Target, a MarR family transcriptional regulator from Enterobacterales: MTFMQLEKILLETGRKSDGRALIAYLLDSYDAGVTDTEADSVEAETGLKKTNISAVAKKLSEAKVIEILYLDTSVEGSTLSVLRNGRWSKPFYRLTPQILSLYRRA

Starting antibody Fv, numbered sequentially along each chain: VH: EVQLVESGGGLVQPGGSLKLSCAASGFTFSDFAMNWVRQAPGKGLEWVARILHNLYSGDTYYADSVKDRFTISRDDSKNTAYLQMNNLKTEDTAVYYCARLFEPEPGGRQYWGQGTLVTVSS VL: QTVVTQEPSLTVSPGGTVTLTCGSSTGFSAILRNVNWVQQKPGQAPRGLIGSTNNRLSGTPARFSGSLLGGKAALTLSGVQPEDEAEYYCLLLNPKSNVFGGGTKLTVL

Co-folded model of the target and the binder:
Amino acid sequence: MTFMQLEKILLETGRKSDGRALIAYLLDSYDAGVTDTEADSVEAETGLKKTNISAVAKKLSEAKVIEILYLDTSVEGSTLSVLRNGRWSKPFYRLTPQILSLYRRA
Amino acid sequence: EVQLVESGGGLVQPGGSLKLSCAASGFTFSDFAMNWVRQAPGKGLEWVARILHNLYSGDTYYADSVKDRFTISRDDSKNTAYLQMNNLKTEDTAVYYCARLFEPEPGGRQYWGQGTLVTVSS
Amino acid sequence: QTVVTQEPSLTVSPGGTVTLTCGSSTGFSAILRNVNWVQQKPGQAPRGLIGSTNNRLSGTPARFSGSLLGGKAALTLSGVQPEDEAEYYCLLLNPKSNVFGGGTKLTVL
């Protein structure tokens, strides 16, 4: 992924400002060691409205900028999965390796 | 290999100031958040401060116990993190470690320095 | 403020199995992927064992495993060795702060 491709993805979301703010928050969280951010905490920490976050997150997930994951309530242990095992499962956001490669030189 | 070397510890009176340094080598320093962690004699580990890498935001975060008295900073051209400690109190007496705590890669490592002792005493 | 709670001490026989726990006052979601386990032996710098709740860091023996158990993070040692006698800290990485638990002193008898 290139920065120009990311810019086109953000424009196509129709929510470029919210998309950039979400990505910036997820990058700061990642650098702090938080790889999976609960969607509810995004509004509390950034001031972005939940409905706008959810809408832009779906488009960013379709474009493979982020993954949307859900808590798996398996008895064998709690994990995050792309499979939603209940309609009330709270989403978590994870940056993809493609977006991380733009911002880390490792 | 990766090394973190703290320096600048010593004896200081209450109300005094001290600046710690953490010299890093063996990795791309500018790509990682850096932390200070302290351990009072006979006590557990206490996180003190974090600085994010400058490419994202360079934001700083502090434990409530040191907020407004301590300042974390970094100089990426020198591969060095700093902890400026002002208005020191006897409860700040500890070994101070610098650390790279987050490891995103499978099978990676955390890195810790050897520590530098700060004693705050009359 | 976030409080991270650990057992103050535990005892285990050589070859035995012990589980250390780590609870967060901010609830279950705070510990899903954000927990690190850190070992410290007397007179030594801390050493990371487990990152991201269940990922063994390089050099961590296979007898150490991280998991989630009963709403808490857990470090399980299976087949404990005498050299595992140490203090074990739970470290929670958060967006605004990092928080250590009080530590668990593991005695191997």
């Amino acid at each position: 992924m290139t920065f120009m491709q990311l810019e086109k993805i953000l424009l196509e979301t129709g929510r470029k400002s919210d998309g950039r703010a979400l990505i910036a928050y997820l990058l700061d969280s990642y650098d702090a060691g938080v790889t999976d951010t609960e969607a509810d905490s995004v509004e509390a920490e950034t001031g972005l409205k939940k409905t706008n976050i959810s809408a832009v997150a779906k488009k960013l997930s379709e474009a493979k900028v982020i993954e949307i994951l859900y808590l798996d309530t398996s008895v064998e242990g709690s994990t995050l999965s792309v499979l939603r095992n209940g309609r009330w499962s709270k989403p978590f956001y994870r940056l993809t390796p493609q977006i991380l490669s733009l911002y880390r030189r490792a | 290999e990766v090394q973190l070397v703290e320096s600048g510890g010593g004896l200081v009176q209450p109300g005094g100031s001290l600046k710690l340094s953490c010299a890093a080598s063996g990795f791309t320093f500018s790509d990682f958040a850096m932390n200070w962690v302290r351990q009072a004699p006979g006590k557990g580990l206490e996180w003190v401060a974090r600085i994010l890498h400058n490419l994202y935001s360079g934001d700083t975060y502090y434990a409530d116990s040191v907020k407004d008295r301590f300042t974390i900073s970094r100089d990426d051209s020198k591969n060095t993190a700093y902890l400026q400690m002002n208005n020191l109190k006897t409860e700040d007496t500890a070994v101070y470690y610098c650390a790279r705590l987050f490891e995103p890669e499978p099978g990676g490592r955390q890195y810790w320095g050897q520590g530098t002792l700060v004693t705050v005493s009359s | 403020q976030t409080v991270v709670t650990q057992e103050p001490s535990l005892t285990v026989s050589p070859g035995g199995t012990v589980t250390l726990t780590c609870g967060s006052s901010t609830g279950f979601s705070a510990i899903l992927r954000n927990v690190n386990w850190v070992q410290q032996k007397p007179g030594q710098a801390p050493r990371g064992l487990i990152g991201s709740t269940n990922n063994r860091l390089s050099g961590t023996p296979a007898r150490f495993s991280g998991s989630l158990l009963g709403g808490k993070a857990a470090l399980t040692l299976s087949g404990v060795q005498p050299e595992d006698e140490a203090e074990y800290y739970c470290l929670l990485l958060n967006p605004k702060s990092n928080v250590f638990g009080g530590g668990t002193k593991l005695t191997v008898l």

All structures and binding outcomes here come from computed models of the complex, not from measurements.

## Round 1

For VH p.Tyr56Ile + VL p.Asn94Ser, the predicted effect on binding is favorable. In CDR-H2, VH Tyr56 rests against target Leu27 and Tyr103, whereas isoleucine meets target Leu27, Asp28 and Asp31. The compact, branched side chain may fit this helix better. VL position 94 only grazes target Ala32 and Val34 in either form, though its contribution cannot be separated. The double mutant becomes the parent.

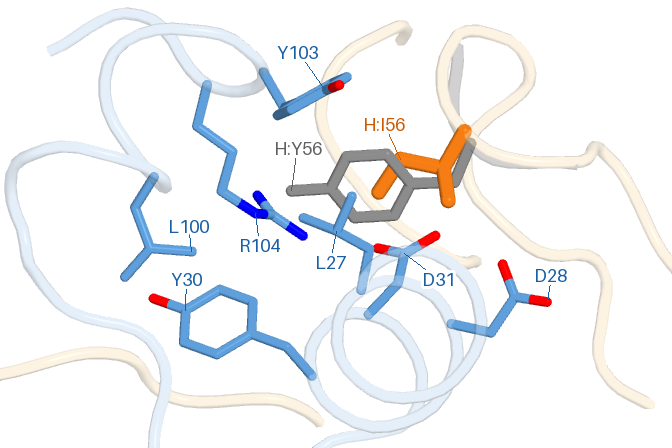
VH p.Tyr56Ile is shown near target Leu27, Asp28, Asp31 and Tyr103, with the old side chain gray, the new one orange and target residues blue. Here and below, any dashes link polar atoms that lie close in one sampled model; the discussion ignores those that don't recur across predictions.

## Round 2

If VH p.Ser57Thr + VL p.Ser29Glu is made, the Fv is predicted to bind less well than the parent. VH Ser57 hydrogen-bonds to target Asp28 and VL Ser29 to target Glu38, and both bonds disappear. The new glutamate touches target Phe92 but brings a negative charge close to target Glu38, which probably repels it. The parent is kept.

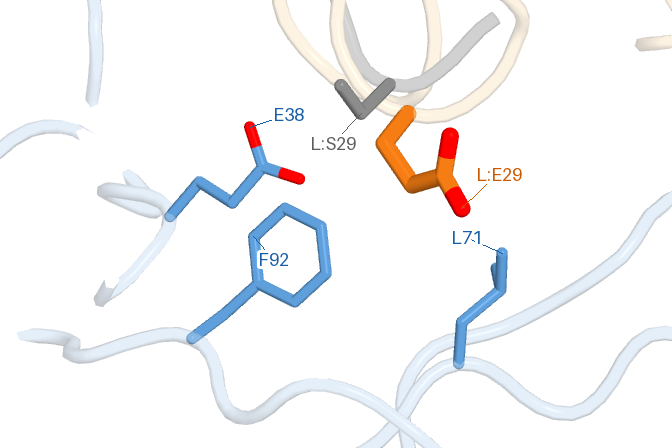
VL p.Ser29Glu is shown with target Glu38, Leu71 and Phe92.

## Round 3

With VH p.Leu52Phe + VH p.Ser57Thr, binding is expected to fall far below that of the parent. Phenylalanine covers target Asp28, Asp31 and Ala32 just as leucine does, and this time threonine keeps the hydrogen bond to target Asp28. CDR-L3 even gains contacts, so lost interactions do not explain the drop. The rigid ring may fit poorly against the helix. Neither mutation is retained.

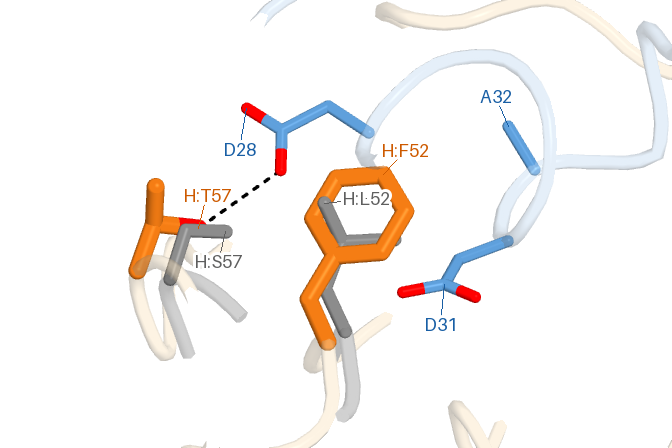
VH p.Leu52Phe + VH p.Ser57Thr is shown beside target Asp28, Asp31 and Ala32.

## Round 4

The computed verdict on VH p.Asp31Gln + VL p.Leu32Trp is unfavorable. VH position 31 stays at the fringe, brushing target Arg104. VL Leu32 lies against target Leu71 and Phe92, but tryptophan finds no stable contact, and VL Phe28 loses target Ser78. The bulky indole may disturb CDR-L1. The parent stands.

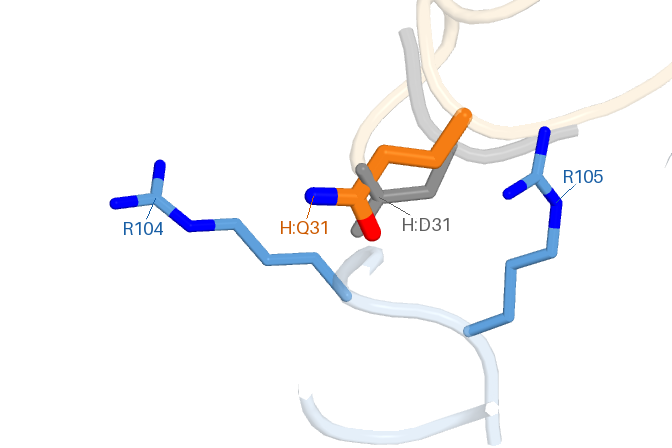
VH p.Asp31Gln is shown near target Arg104 and Arg105.

## Round 5

If VH p.Arg50Tyr + VH p.Leu52Lys is introduced, the Fv is predicted to bind much worse. In the parent, both residues touch target Ala32, and the leucine also lies against target Asp28 and Asp31. The variant cannot be placed reliably on the target, so its contacts are unknown. Lysine might seem suited to two aspartates, but close nonpolar packing may matter more here. The pair is discarded.

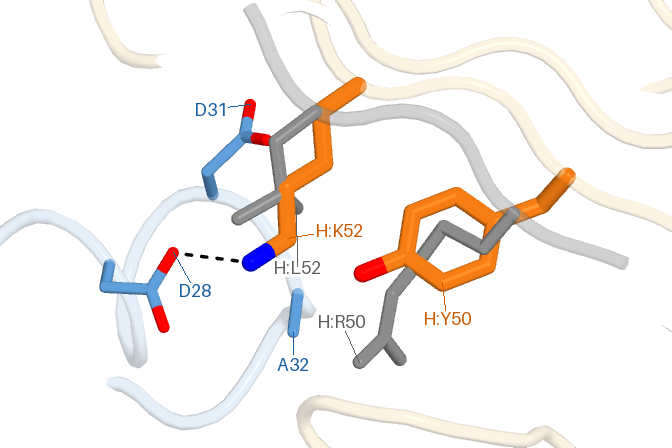
VH p.Arg50Tyr + VH p.Leu52Lys is shown with target Asp28, Asp31 and Ala32.

## Round 6

With VH p.Ala33Tyr + VL p.Asn34Arg, binding is expected to decrease sharply. VH Ala33 sits against target Asp31 and hydrogen-bonds to it through the backbone, while VL Asn34 touches target Val34. Both replacements are much larger and plausibly crowd the interface, although there is no dependable model of the variant complex to confirm this. The parent is unchanged.

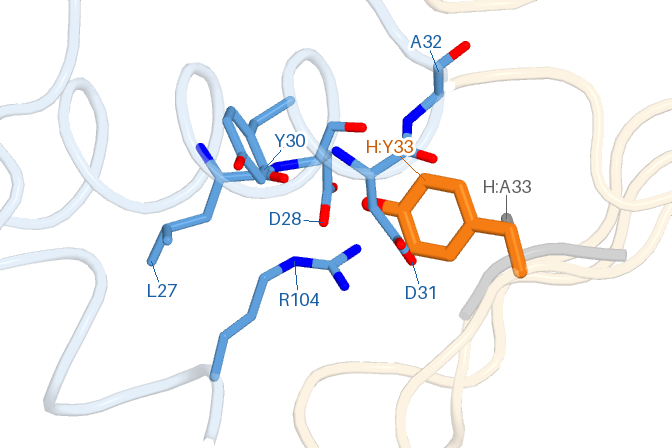
VH p.Ala33Tyr is laid onto the parent's pose near target Tyr30, Asp31 and Ala32.

## Round 7

For VH p.Ile56Met + VL p.Arg33Leu, the prediction is unfavorable. Methionine keeps target Leu27 but gives up isoleucine's contacts with target Asp28 and Asp31. Leucine preserves VL Arg33's contact with target Leu80 but cannot replace its salt bridge to target Asp36. VL contacts with target Gly77 and Ser78 also vanish. Either mutation could be responsible, and both are dropped.

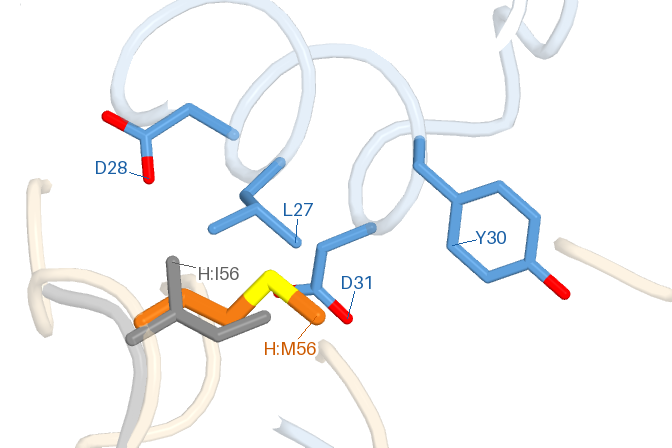
VH p.Ile56Met is shown beside target Leu27, Asp28, Tyr30 and Asp31.

## Round 8

If VH p.Phe102Asn + VL p.Lys96Arg is made, the modelled Fv binds more weakly. The ring of VH Phe102, in CDR-H3, spans target Tyr30, Gly33 and Thr35. Asparagine trades this packing for hydrogen bonds to target Asp31, which may be poor compensation. Arginine still touches target Glu45 but lacks lysine's salt bridge, and VL Ser29 loses its bond to target Glu38. The parent is kept.

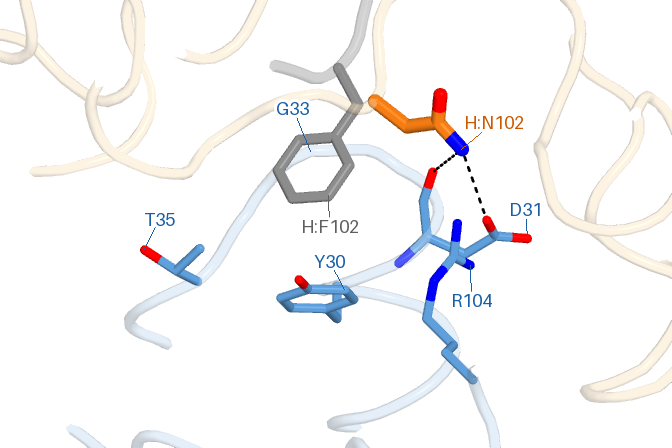
VH p.Phe102Asn is shown with target Tyr30, Asp31, Gly33 and Thr35.

## Round 9

With VL p.Arg33Phe + VL p.Leu93Tyr, binding is expected to drop steeply. Phenylalanine reaches hydrophobic target Leu71, Leu80 and Phe92 but forfeits the salt bridge to target Asp36. Tyrosine, like leucine, lies against target Gly33. Elsewhere, VH Leu52 loses target Ala32 and VL Phe28 loses target Ser78. The added hydrophobic contact apparently cannot offset these losses, and the variant is set aside.

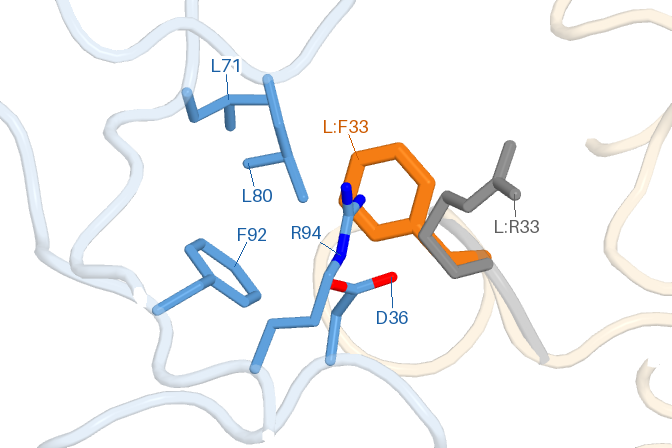
VL p.Arg33Phe is shown among target Asp36, Leu71, Leu80, Phe92 and Arg94.

## Round 10

The computed verdict on VH p.His53Arg + VL p.Leu32Gly is favorable. Arginine keeps histidine's packing and backbone hydrogen bond with target Asp31, then adds a salt bridge to that residue and a hydrogen bond to the backbone of target Tyr103. These gains plausibly outweigh the nearby positive charge of target Arg105.

Glycine gives up target Leu71 and Phe92, and neighboring CDR-L1 residues lose contacts with target Asp36, Glu38 and Ser78, suggesting that some of this loop's grip is dispensable. Both mutations pass into the new parent.

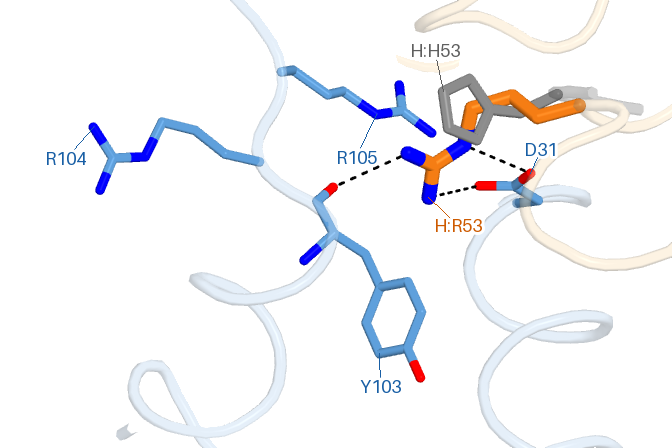
VH p.His53Arg is shown with target Asp31, Tyr103, Arg104 and Arg105.

## Round 11

If VH p.Ser57Thr + VL p.Ile31Gly is introduced, the Fv is predicted to bind worse. Threonine keeps the hydrogen bond to target Asp28 and adds packing there, while VL position 31 is marginal in both forms. However, VH Arg53 loses its backbone bond to target Asp31, and VH Leu55 loses target Tyr103. The extra methyl group may shift CDR-H2, although this threonine is never tested alone. The parent stays.

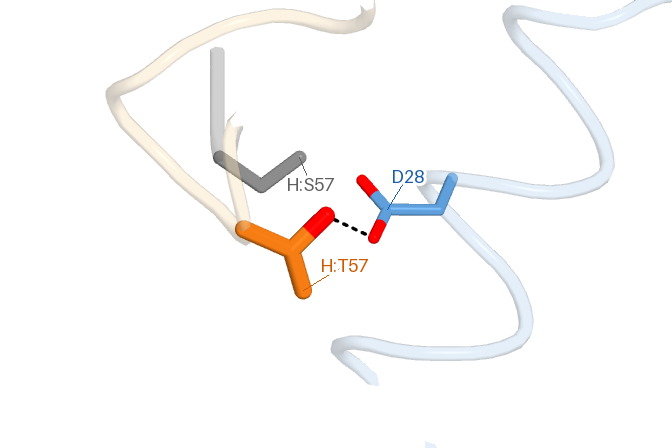
VH p.Ser57Thr is shown beside target Asp28.

## Round 12

With VL p.Leu93Tyr + VL p.Ser94Gly, binding is expected to increase relative to the parent. The contacts offer little explanation: VL position 93 still meets target Gly33, VL position 94 still skims target Ala32 and Val34, and VL Pro95 loses target Val34. Glycine may give CDR-L3 the freedom to seat the ring. The same tyrosine appears in round 9, so that setback probably reflects its companion mutation or its surroundings. This variant becomes the parent.

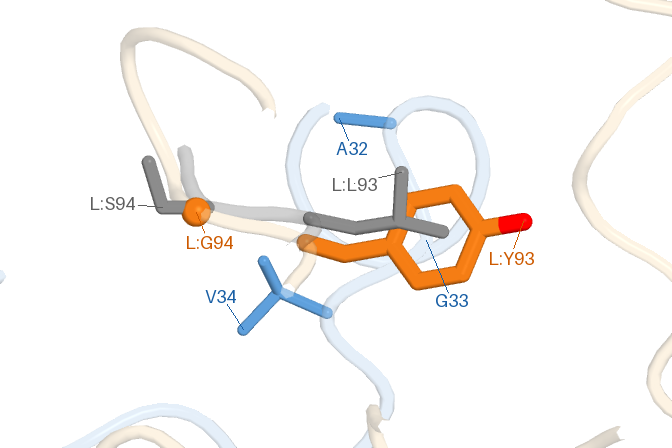
VL p.Leu93Tyr + VL p.Ser94Gly is shown with target Ala32, Gly33 and Val34.

## Round 13

For VH p.Ile56Val + VL p.Tyr93Leu, the predicted effect is unfavorable. In the current parent, VH Ile56 reaches target Tyr103 as well as Leu27, Asp28 and Asp31. Valine, one carbon smaller, no longer reaches the tyrosine. The restored VL leucine still touches target Gly33. Shorter reach, removal of the ring or both may account for the result, and neither mutation is carried forward.

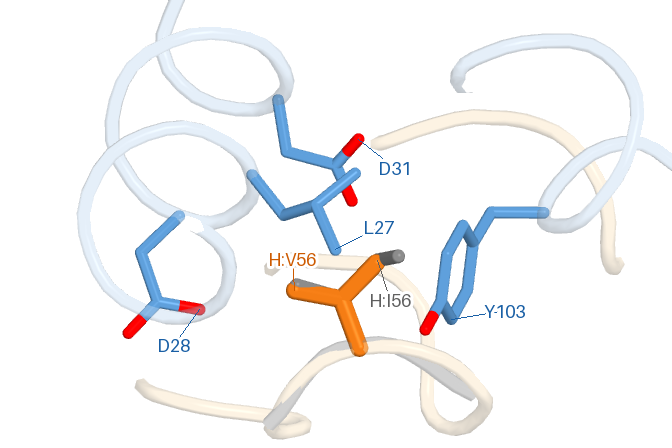
VH p.Ile56Val is shown near target Leu27, Asp28, Asp31 and Tyr103.

## Round 14

If VH p.Asp31Ser + VH p.Pro104Gly is made, weaker binding is predicted. Serine forms a backbone hydrogen bond to target Arg105, which aspartate only brushes. Glycine exchanges proline's packing against target Tyr30 for a backbone hydrogen bond to it. The new bonds may not repay the loss of proline's surface and rigidity, or of a negative charge near the target's arginines. The parent is retained.

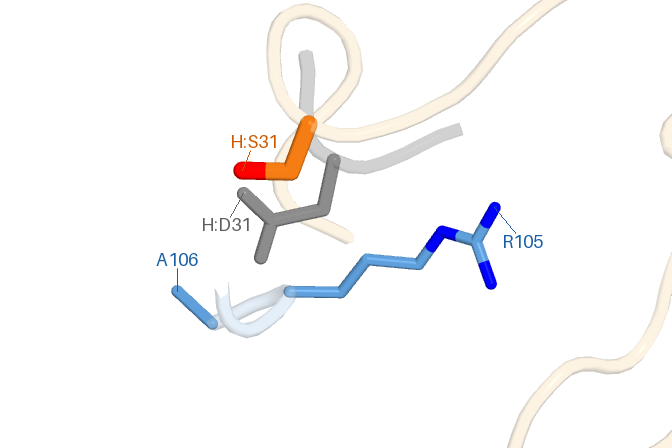
VH p.Asp31Ser is shown beside target Arg105 and Ala106.

## Round 15

With VH p.Phe102His + VH p.Pro104Gly, binding is expected to decrease. Histidine keeps target Tyr30 and Gly33 and hydrogen-bonds to the tyrosine's backbone, but loses target Thr35. Glycine scarcely reaches target Tyr30. Although VH Ala33 and VL Arg33 gain contacts, a more polar, more flexible CDR-H3 seems to suit this surface less well. The parent stands.

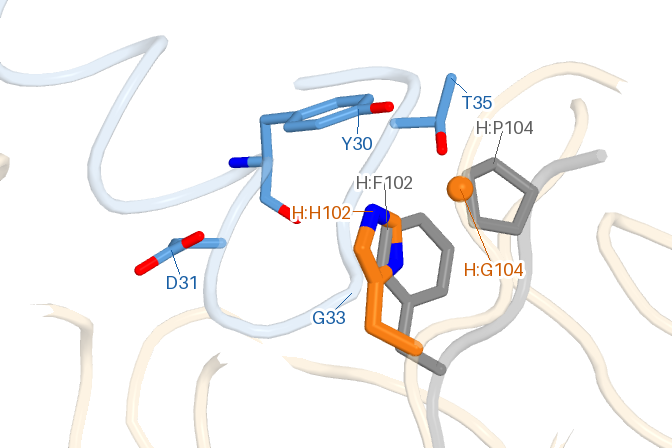
VH p.Phe102His + VH p.Pro104Gly is shown with target Tyr30, Asp31, Gly33 and Thr35.

## What the target wants

The best design is the round 12 variant: VH: EVQLVESGGGLVQPGGSLKLSCAASGFTFSDFAMNWVRQAPGKGLEWVARILRNLISGDTYYADSVKDRFTISRDDSKNTAYLQMNNLKTEDTAVYYCARLFEPEPGGRQYWGQGTLVTVSS VL: QTVVTQEPSLTVSPGGTVTLTCGSSTGFSAIGRNVNWVQQKPGQAPRGLIGSTNNRLSGTPARFSGSLLGGKAALTLSGVQPEDEAEYYCLLYGPKSNVFGGGTKLTVL

It differs from the start by VH p.His53Arg + VH p.Tyr56Ile + VL p.Leu32Gly + VL p.Leu93Tyr + VL p.Asn94Gly. Its interface is modelled with confidence, and its predicted binding is far better.

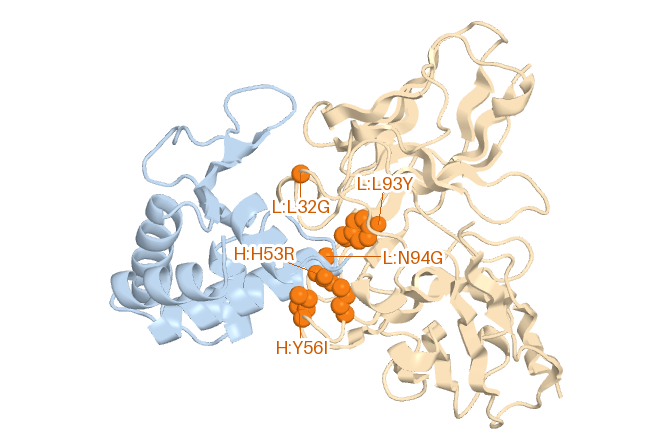
The whole final complex is shown with the target pale blue, the binder pale orange and side chains that differ from the start as orange spheres.

Because the mutations come in pairs, preferences at single positions are inferences. The predictions favor a CDR-H2 fitted closely to the acidic target helix from Leu27 to Ala32. VH Leu52 and Ile56 supply aliphatic packing, VH Arg50 touches target Ala32, VH Arg53 pairs with target Asp31, and the small VH Ser57 bonds to target Asp28. Alongside, nonpolar VH Phe102 and Pro104 cover target Tyr30. In VL, the favored design sets Tyr93, followed by glycine, against target Gly33 and pairs Lys96 with target Glu45. It also keeps VL Arg33, although the salt bridge to target Asp36 is absent from the final model.

The predictions disfavor variants with added bulk at VH 33, VL 32 or VL 34, phenylalanine or lysine at VH 52, threonine at VH 57, a hydrophobic residue at VL 33, or an acid facing target Glu38. They also argue against trading CDR-H3 packing for extra hydrogen bonds.